# Exploring nanobody variants against a penicillin-binding C-terminal domain

The target is the penicillin-binding C-terminal domain-containing protein from a Verrucomicrobiota bacterium.

Target sequence: MPRKLPPPFLPGTAAEFVARSGNVPRITSPSSEREILLTSANTIPLQAKADADVREIYWFAGKTFIGKGPPQEVVSWKASAGQYELIALDDHGRSASSAITVQ

Starting nanobody, numbered sequentially along the chain: QVQLQESGGGLVQAGGSLRLSCAASGSISDFSLATWYRQAPGKQREWVATMVGFGYTVYASSVEGRFTLSRDNAKNTVYLQMNSLKPEDTAVYYCNLRGARADYWGQGTQVTVSS

In silico complex, binder last:
Amino acid sequence: MPRKLPPPFLPGTAAEFVARSGNVPRITSPSSEREILLTSANTIPLQAKADADVREIYWFAGKTFIGKGPPQEVVSWKASAGQYELIALDDHGRSASSAITVQ
Amino acid sequence: QVQLQESGGGLVQAGGSLRLSCAASGSISDFSLATWYRQAPGKQREWVATMVGFGYTVYASSVEGRFTLSRDNAKNTVYLQMNSLKPEDTAVYYCNLRGARADYWGQGTQVTVSS
């Protein structure tokens, strides 16, 4: 027999009242402007600011992995024209997203 | 509306294994992120692992090498295989699916690892 009872929890509500630890990544590149013109190199610099406990940012365009790197380092994304959900996920499970259009 | 049902929790000895399931009432192909969190008594919720898109997986350092995410799209289910379990893995484990319009949460499944 366990010497401690499991903690009581309510369905769904335990997940809802758990405070998040820290801030989601803040996408700083591409900027808050949602439309991006491709350069001749066809790459878009990705960069995010994150809390001090973050060592890695993972980048996705929708369901496709782009690349990873530490916060503040640029990850180059070779993109085609289109509309995307850009996702930045840190190594603590926090995520931010931005809808962007590449032309 | 999608509903999530976690299962597979229980009592296990240290060093043992459990497989958690997160079964969705609809297609899981439409979700960008599938995440397991856990919460031990008196502690903040802790991220465990995330699967992104077509199956790229990222793990918390405390579980990397011991836990493995997988998915079965035909069964609309995400799995968390937990090996080499330790007493500190004791928690309620929650599944979260994030889509474009909403997050969905399961109600949790208790995992208890005895020494």
């Amino acid at each position: 027999m366990p010497r401690k009872l499991p903690p009581p929890f309510l369905p769904g509500t335990a997940a809802e009242f758990v405070a998040r630890s820290g801030n989601v990544p803040r996408i700083t590149s591409p900027s808050s402007e949602r439309e991006i013109l491709l350069t001749s190199a066809n790459t878009i610099p990705l960069q995010a600011k994150a809390d001090a406990d973050v060592r890695e940012i993972y980048w996705f365009a929708g369901k496709t992995f782009i690349g990873k790197g530490p916060p503040q380092e640029v990850v180059s994304w070779k993109a085609s024209a289109g509309q995307y959900e850009l996702i930045a996920l840190d190594d603590h499970g926090r995520s931010a997203s931005s809808a962007i259009t590449v032309q | 509306q999608v509903q999530l049902q976690e299962s597979g929790g229980g009592l296990v000895q240290a060093g043992g294994s459990l497989r958690l399931s997160c079964a969705a009432s609809g297609s899981i192909s439409d979700f960008s992120l599938a995440t397991w969190y856990r919460q031990a008594p008196g502690k903040q919720r802790e991220w465990v692992a995330t699967m992104v898109g077509f199956g790229y997986t990222v793990y918390a350092s405390s579980v990397e090498g011991r836990f493995t995410l997988s998915r079965d799209n035909a069964k609309n289910t995400v799995y968390l295989q937990m090996n080499s379990l330790k007493p500190e893995d004791t928690a309620v484990y929650y599944c979260n699916l994030r889509g474009a319009r909403a997050d969905y949460w399961g109600q949790g499944t208790q995992v208890t690892v005895s020494s």

All structures and outcomes here are predictions from models, and none has been checked by experiment.

## D30S

The starting nanobody is the current lead, and its CDR1 residue Asp30 grazes target Lys63. What happens when serine removes the charge?

Result: Predicted binding is about the same, so the lead stays. Ser30 has no lasting target contact, suggesting that the aspartate contributes little.

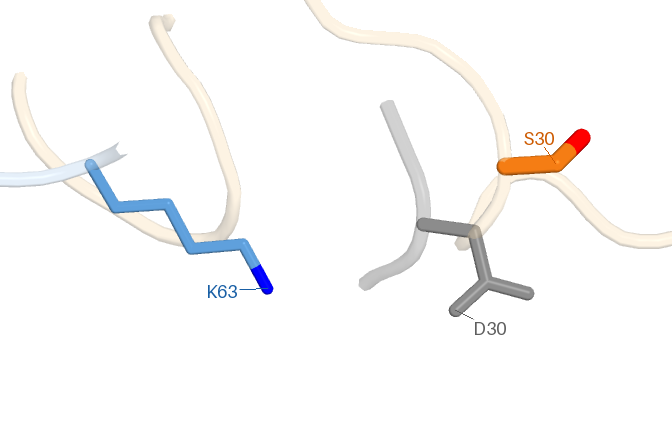
D30S near target Lys63, with the old side chain gray, the new one orange and target residues blue. In every panel, a dashed line is a polar contact in that particular model; the discussion ignores those that don't recur across predictions.

## V52T

In CDR2, Val52 rests against target Phe60. How does the similarly shaped but polar threonine fare?

Result: The variant is a comparable predicted binder and is not kept. In a shifted pose, Thr52 still meets Phe60 and hydrogen-bonds to the backbone of target Lys63. Binder Tyr56 leaves Phe60, so gains and losses may cancel.

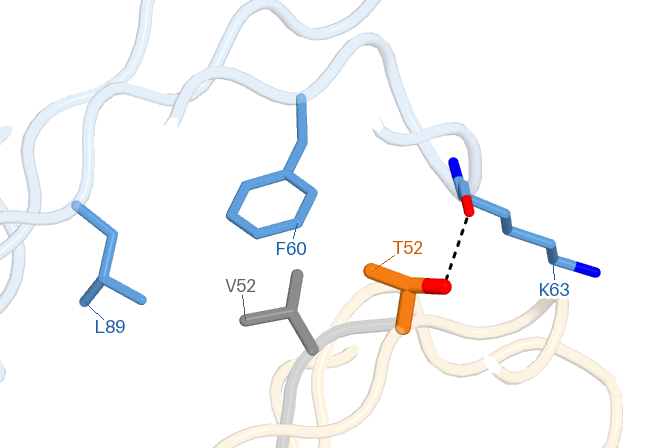
V52T with target Phe60, Lys63 and Leu89.

## S32Y+A100V

CDR1's Ser32 hydrogen-bonds to target Glu85, while CDR3's Ala100 has no steady partner. What does enlarging both do?

Result: Predicted binding hardly moves, and the lead stands. Tyr32 gives up the bond and only brushes target Ile87, while Val100 remains unengaged.

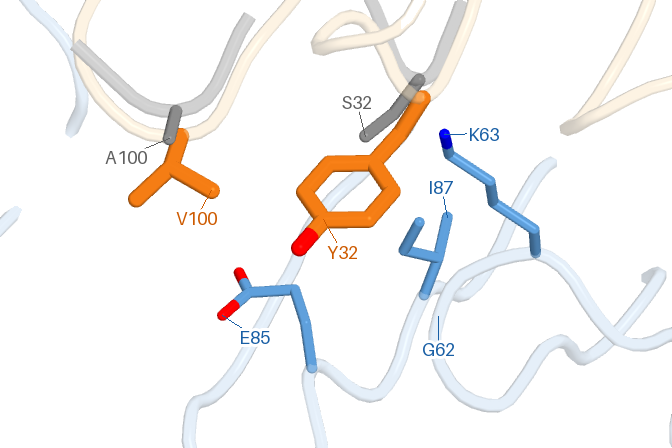
S32Y+A100V with target Gly62, Lys63, Glu85 and Ile87.

## S32A+Y56F

Binder Ser32 bonds to target Glu85, and CDR2's Tyr56 lies against the target's aromatic strand residues Tyr58, Phe60 and Phe65. What if both binder hydroxyls go?

Result: This is an equally good predicted binder, and neither change is retained. Ala32 grazes target Ile87, and Phe56 keeps the aromatic contacts. Neither hydroxyl appears essential.

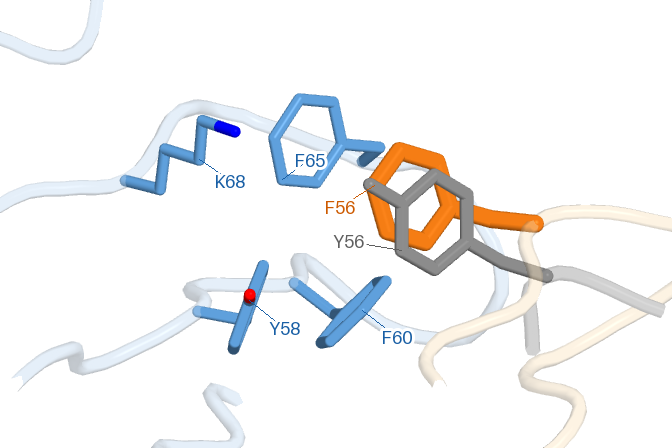
Y56F with target Tyr58, Phe60 and Phe65.

## G53N

Gly53 in CDR2 only skims target Lys63. How does adding an amide side chain affect the design?

Result: The variant is a far better predicted binder and becomes the current lead. The pose adjusts, with Asn53 nestling against target loop residues Gly62 and Lys63 and hydrogen-bonding to the Gly62 backbone. It probably anchors CDR2 where glycine has no side chain to offer.

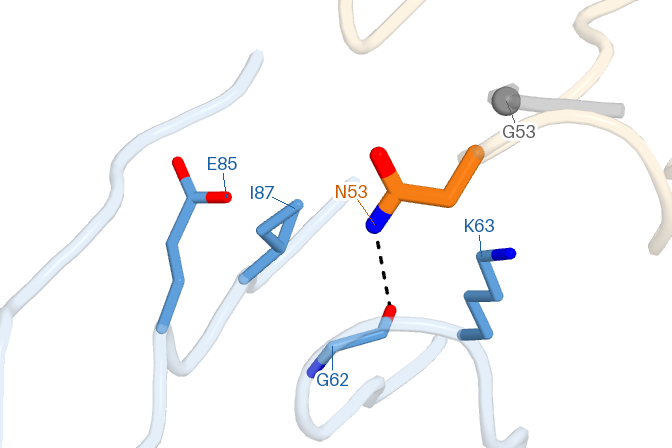
G53N with target Gly62, Lys63, Glu85 and Ile87.

## L33W+T50S

CDR1's Leu33 lightly touches target Ser95, and CDR2's Thr50 sits against target Leu89. What follows from enlarging the first and trimming the second?

Result: A far poorer predicted binder emerges and is dropped. Trp33 covers target Ile87, Leu89 and Ser95, while Ser50 scarcely reaches Leu89. The bulky ring may displace the binder, or the lost methyl may matter; the pair cannot separate these effects.

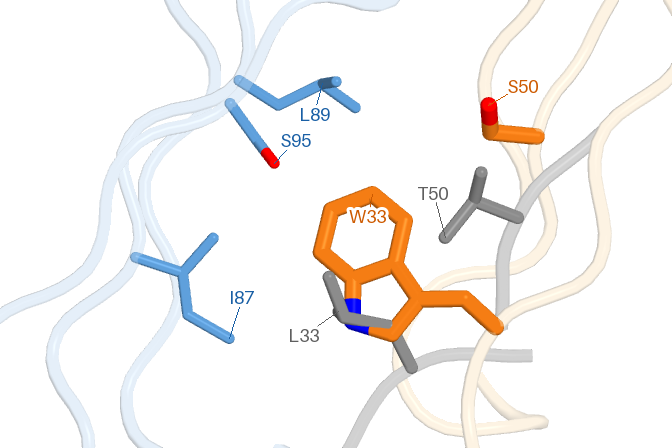
L33W+T50S with target Ile87, Leu89 and Ser95.

## L33I

Binder Leu33 just reaches target Ser95. Does moving its branch point closer to the backbone matter?

Result: Isoleucine gives a poorer predicted binder, so leucine stays. Ile33 grazes target Ile87 and Ser95, and in the shifted pose binder Asn53 loses its packing against target Gly62. The cost may therefore arise indirectly, in CDR2.

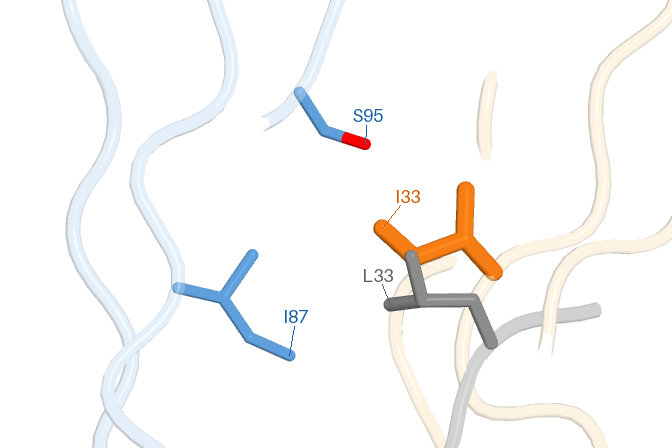
L33I with target Ile87 and Ser95.

## G55A

CDR2's Gly55 makes no consistent target contact. What does a methyl group do here?

Result: It yields a better predicted binder, and this variant, still carrying G53N, becomes the current lead. Ala55 leans on target Lys63 as the pose shifts. That packing may explain the gain, perhaps helped by a less flexible loop.

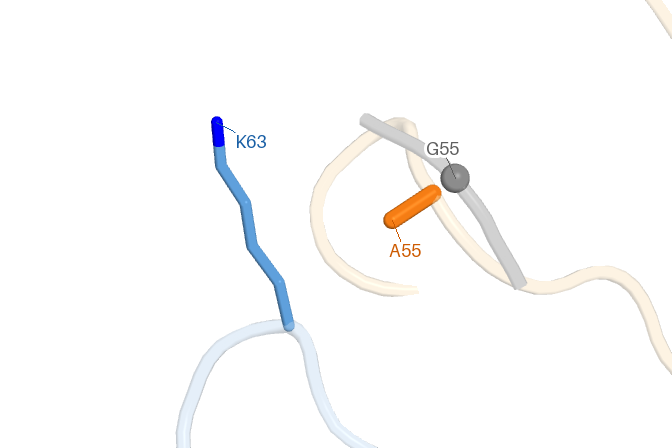
G55A beside target Lys63.

## N53H

Binder Asn53 lies against target Gly62 and Lys63, bonding to the Gly62 backbone. How does histidine compare?

Result: The two are about level as predicted binders, and asparagine remains. His53 preserves the packing but hydrogen-bonds to target Glu85 instead. Filling this site seems more important than the particular bonding partner.

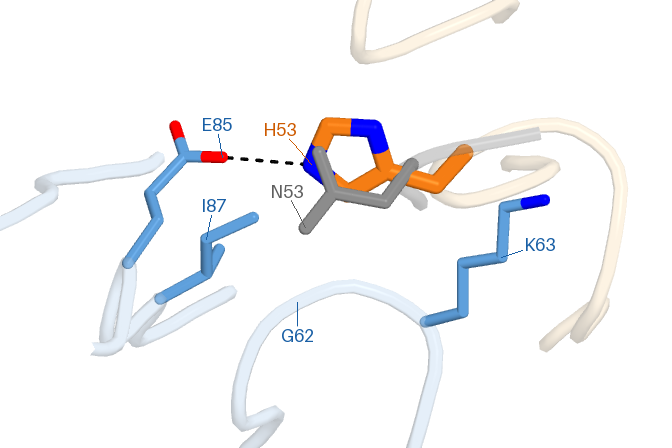
N53H with target Gly62, Lys63, Glu85 and Ile87.

## A34L+Y56A

CDR1's Ala34 has no regular target contact, while binder Tyr56 now meets target Phe60 and Phe65. What if the first grows and the second loses its ring?

Result: The pair makes a better predicted binder, and both changes join the current lead. Leu34 stays off the target, and Ala56 still touches Phe60. Binder Leu33 gains packing with target Ile87, as does binder Val58 with Phe60. The binder may be settling into a better fit, though neither change can be credited alone.

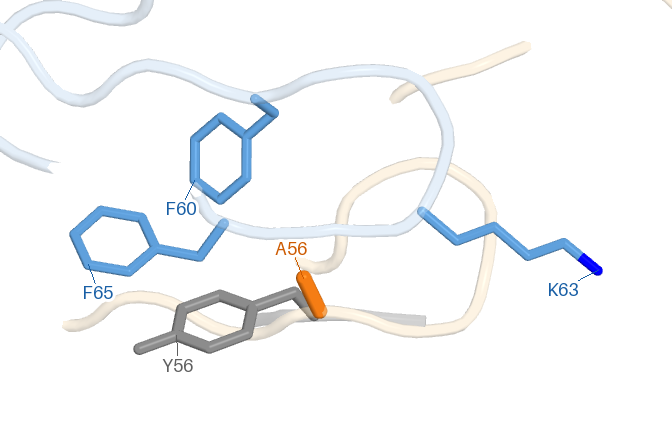
Y56A with target Phe60, Lys63 and Phe65.

## L33Y+N53D

Binder Leu33 now rests on target Ile87, and binder Asn53 bonds to target Glu85 as well as the Gly62 backbone. How do tyrosine and aspartate fare in their places?

Result: The variant is a much poorer predicted binder and is discarded. It has no reliable pose from which to read contacts. Aspartate could repel Glu85 and cannot donate the amide's hydrogen bonds, while tyrosine could crowd the interface.

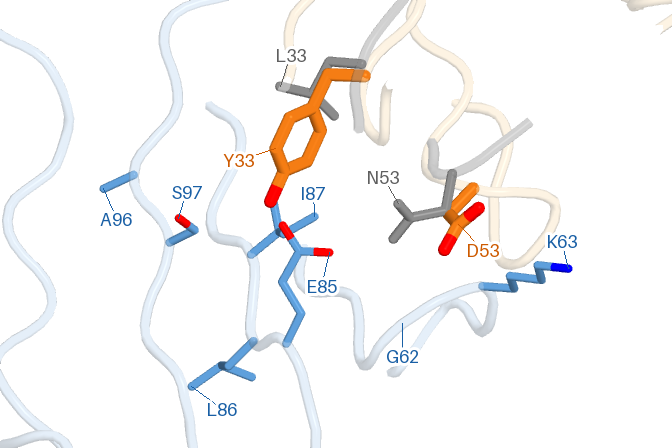
L33Y+N53D laid onto the current lead's pose, with target residues including Gly62, Glu85 and Ile87.

## A100R

Binder Ala100 lacks a steady partner on the target. What does a long, positive side chain bring?

Result: Predicted binding is essentially unchanged, and alanine stays. Arg100 forms a salt bridge with target Glu85, whose benefit may be offset by the cost of ordering and desolvating the arginine.

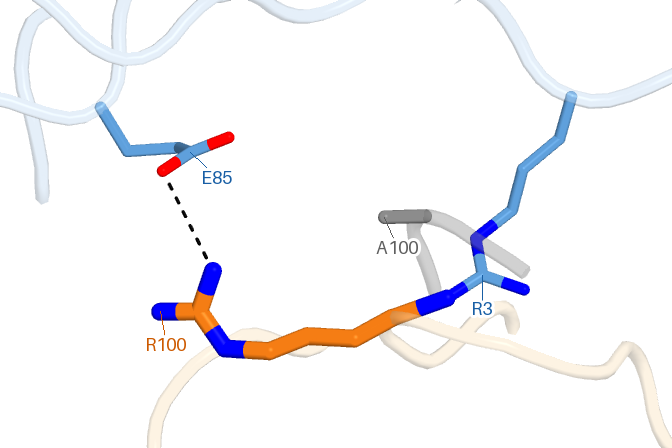
A100R with target Arg3 and Glu85.

## D103Q

In CDR3, Asp103 brushes target Pro6. Does a neutral, longer glutamine make a difference?

Result: The variant is a similar predicted binder and is set aside. Gln103 brushes target Phe17 instead, apparently trading one marginal contact for another.

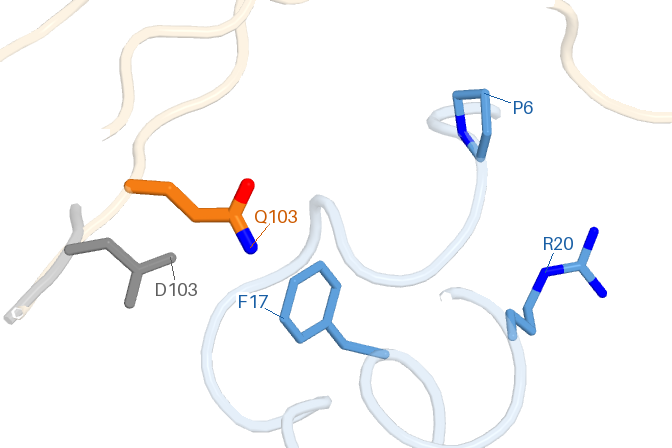
D103Q with target Pro6, Phe17 and Arg20.

## A55P+R98I

Binder Ala55 contacts target Lys63. CDR3's Arg98 bonds to the backbone of target Gly93 but lies near the target's likewise positive Arg20. What do proline and isoleucine do here?

Result: They produce a far poorer predicted binder, and the lead holds. Neither new residue keeps a target contact, and binder Leu33 leaves target Ile87. Proline may distort CDR2, although isoleucine's share of the effect is unknown.

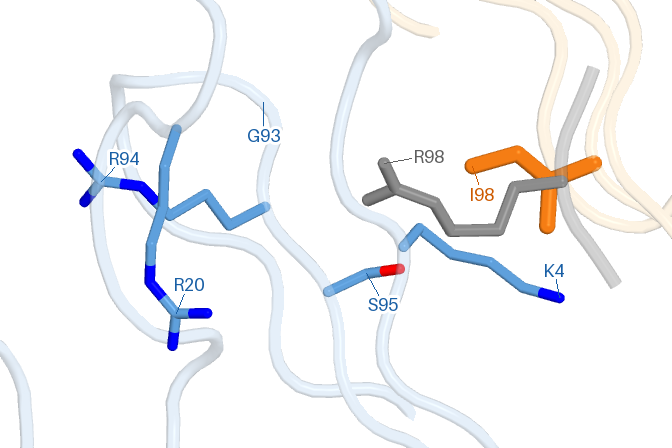
R98I with target residues including Arg20, Gly93 and Ser95.

## A102T

Ala102 in CDR3 does not steadily engage the target. What happens with threonine?

Result: The variant is neither a better nor a poorer predicted binder, so alanine remains. Thr102 also finds no partner. Binder Leu33 slips off target Ile87, suggesting that this contact alone is not decisive.

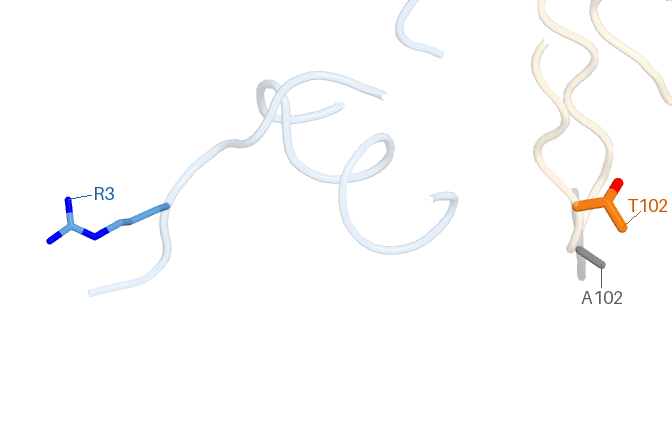
A102T with target Arg3.

## T50E+Y59F

In CDR2, Thr50 presses against target Leu89 and Tyr59 skims target Tyr58. What comes of charging the first and removing the second's hydroxyl?

Result: This much poorer predicted binder is not carried forward. It docks differently, with Glu50 forming a salt bridge to target Arg3 and a hydrogen bond to target Tyr58, and Phe59 disengaged. A charge plausibly fits badly against hydrophobic Leu89, though T50E is not tested alone.

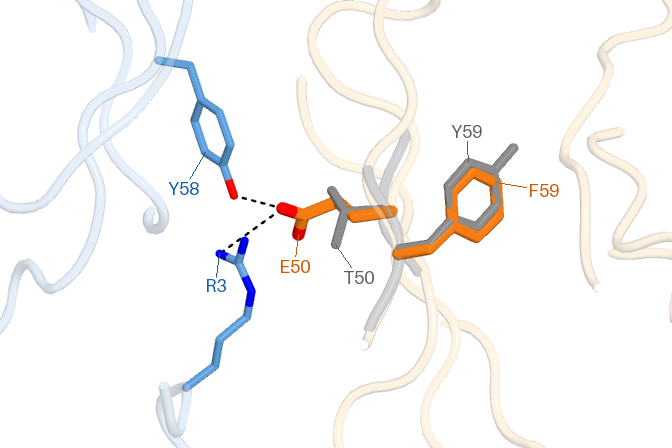
T50E+Y59F with target Arg3 and Tyr58, the old binder laid onto the new pose.

## N53Y+R98F

Binder Asn53 bonds to target Gly62 and Glu85, and binder Arg98 to target Gly93. How does the design respond when both become aromatic?

Result: As a predicted binder it roughly matches the lead, which stays. Tyr53 spreads across target Gly62, Lys63, Glu85 and Ile87 and bonds to Glu85, while Phe98 grazes target Ser95. Arg98 may be dispensable, or the tyrosine may compensate for its loss.

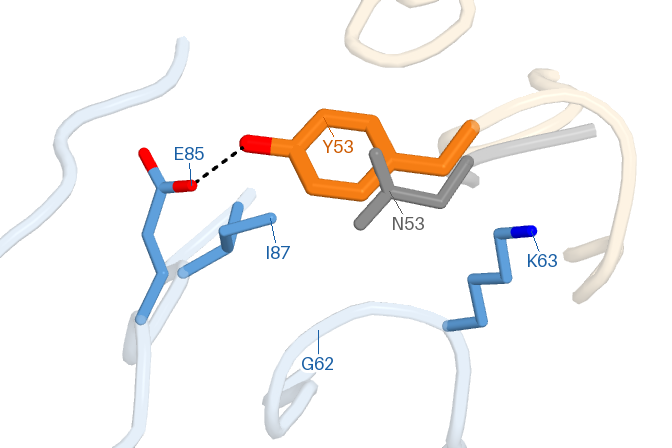
N53Y with target Gly62, Lys63, Glu85 and Ile87.

## T50V+V52M

Binder Thr50 and Val52 lie against target Leu89 and Phe60, respectively. How do a nonpolar valine and a longer methionine compare?

Result: The variant is a far poorer predicted binder and is dropped. No dependable pose emerges, so contacts cannot explain the loss. Methionine may be too long for the site, or the threonine hydroxyl may matter.

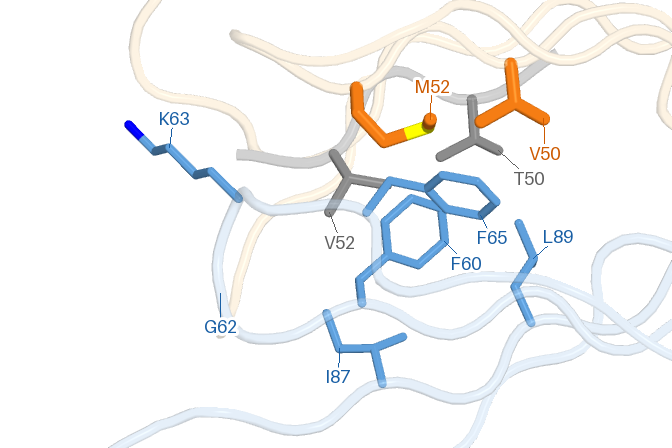
T50V+V52M with target residues including Phe60, Ile87 and Leu89.

## The final design and what this target favors

The best design carries A34L+G53N+G55A+Y56A and is a far better predicted binder than the starting nanobody.

Final sequence: QVQLQESGGGLVQAGGSLRLSCAASGSISDFSLLTWYRQAPGKQREWVATMVNFAATVYASSVEGRFTLSRDNAKNTVYLQMNSLKPEDTAVYYCNLRGARADYWGQGTQVTVSS

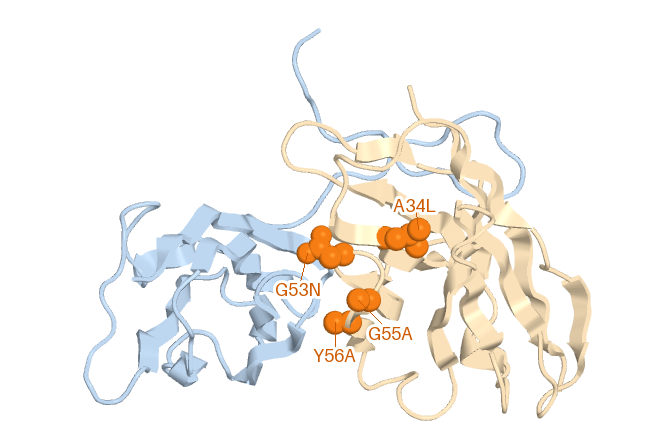
The final complex, with the target pale blue, the binder pale orange and side chains that differ from the start as orange spheres.

The predictions favor compact side chains against the target's hydrophobic strands. Binder Val52, Ala56 and Val58 gather around target Phe60, while binder Thr50 meets target Leu89 and binder Leu33 meets target Ile87. The framework extends this surface: Trp47 lies against target Tyr58 and the Asp91 to Gly93 stretch, Tyr37 bonds to the target's Gly93 backbone, and Tyr94 and Trp105 meet target Phe9 and Pro6.

The clearest predicted gains come beside the target's Gly62 and Lys63 loop. Binder position 53 favors a side chain that packs there and can donate a hydrogen bond: asparagine, histidine or, alongside R98F, tyrosine. Position 55 favors alanine over glycine, while Leu34 and Ala56 are supported only as a pair.

The models favor keeping binder Leu33 and Thr50, since every variant replacing either is a poorer predicted binder, although only L33I is tested alone. Binder Asp53, Pro55, Ile98 and Met52 also warrant caution, on the evidence of paired changes. Changes at binder positions 30, 32, 100, 102 and 103 offer little predicted benefit, even when they add a salt bridge.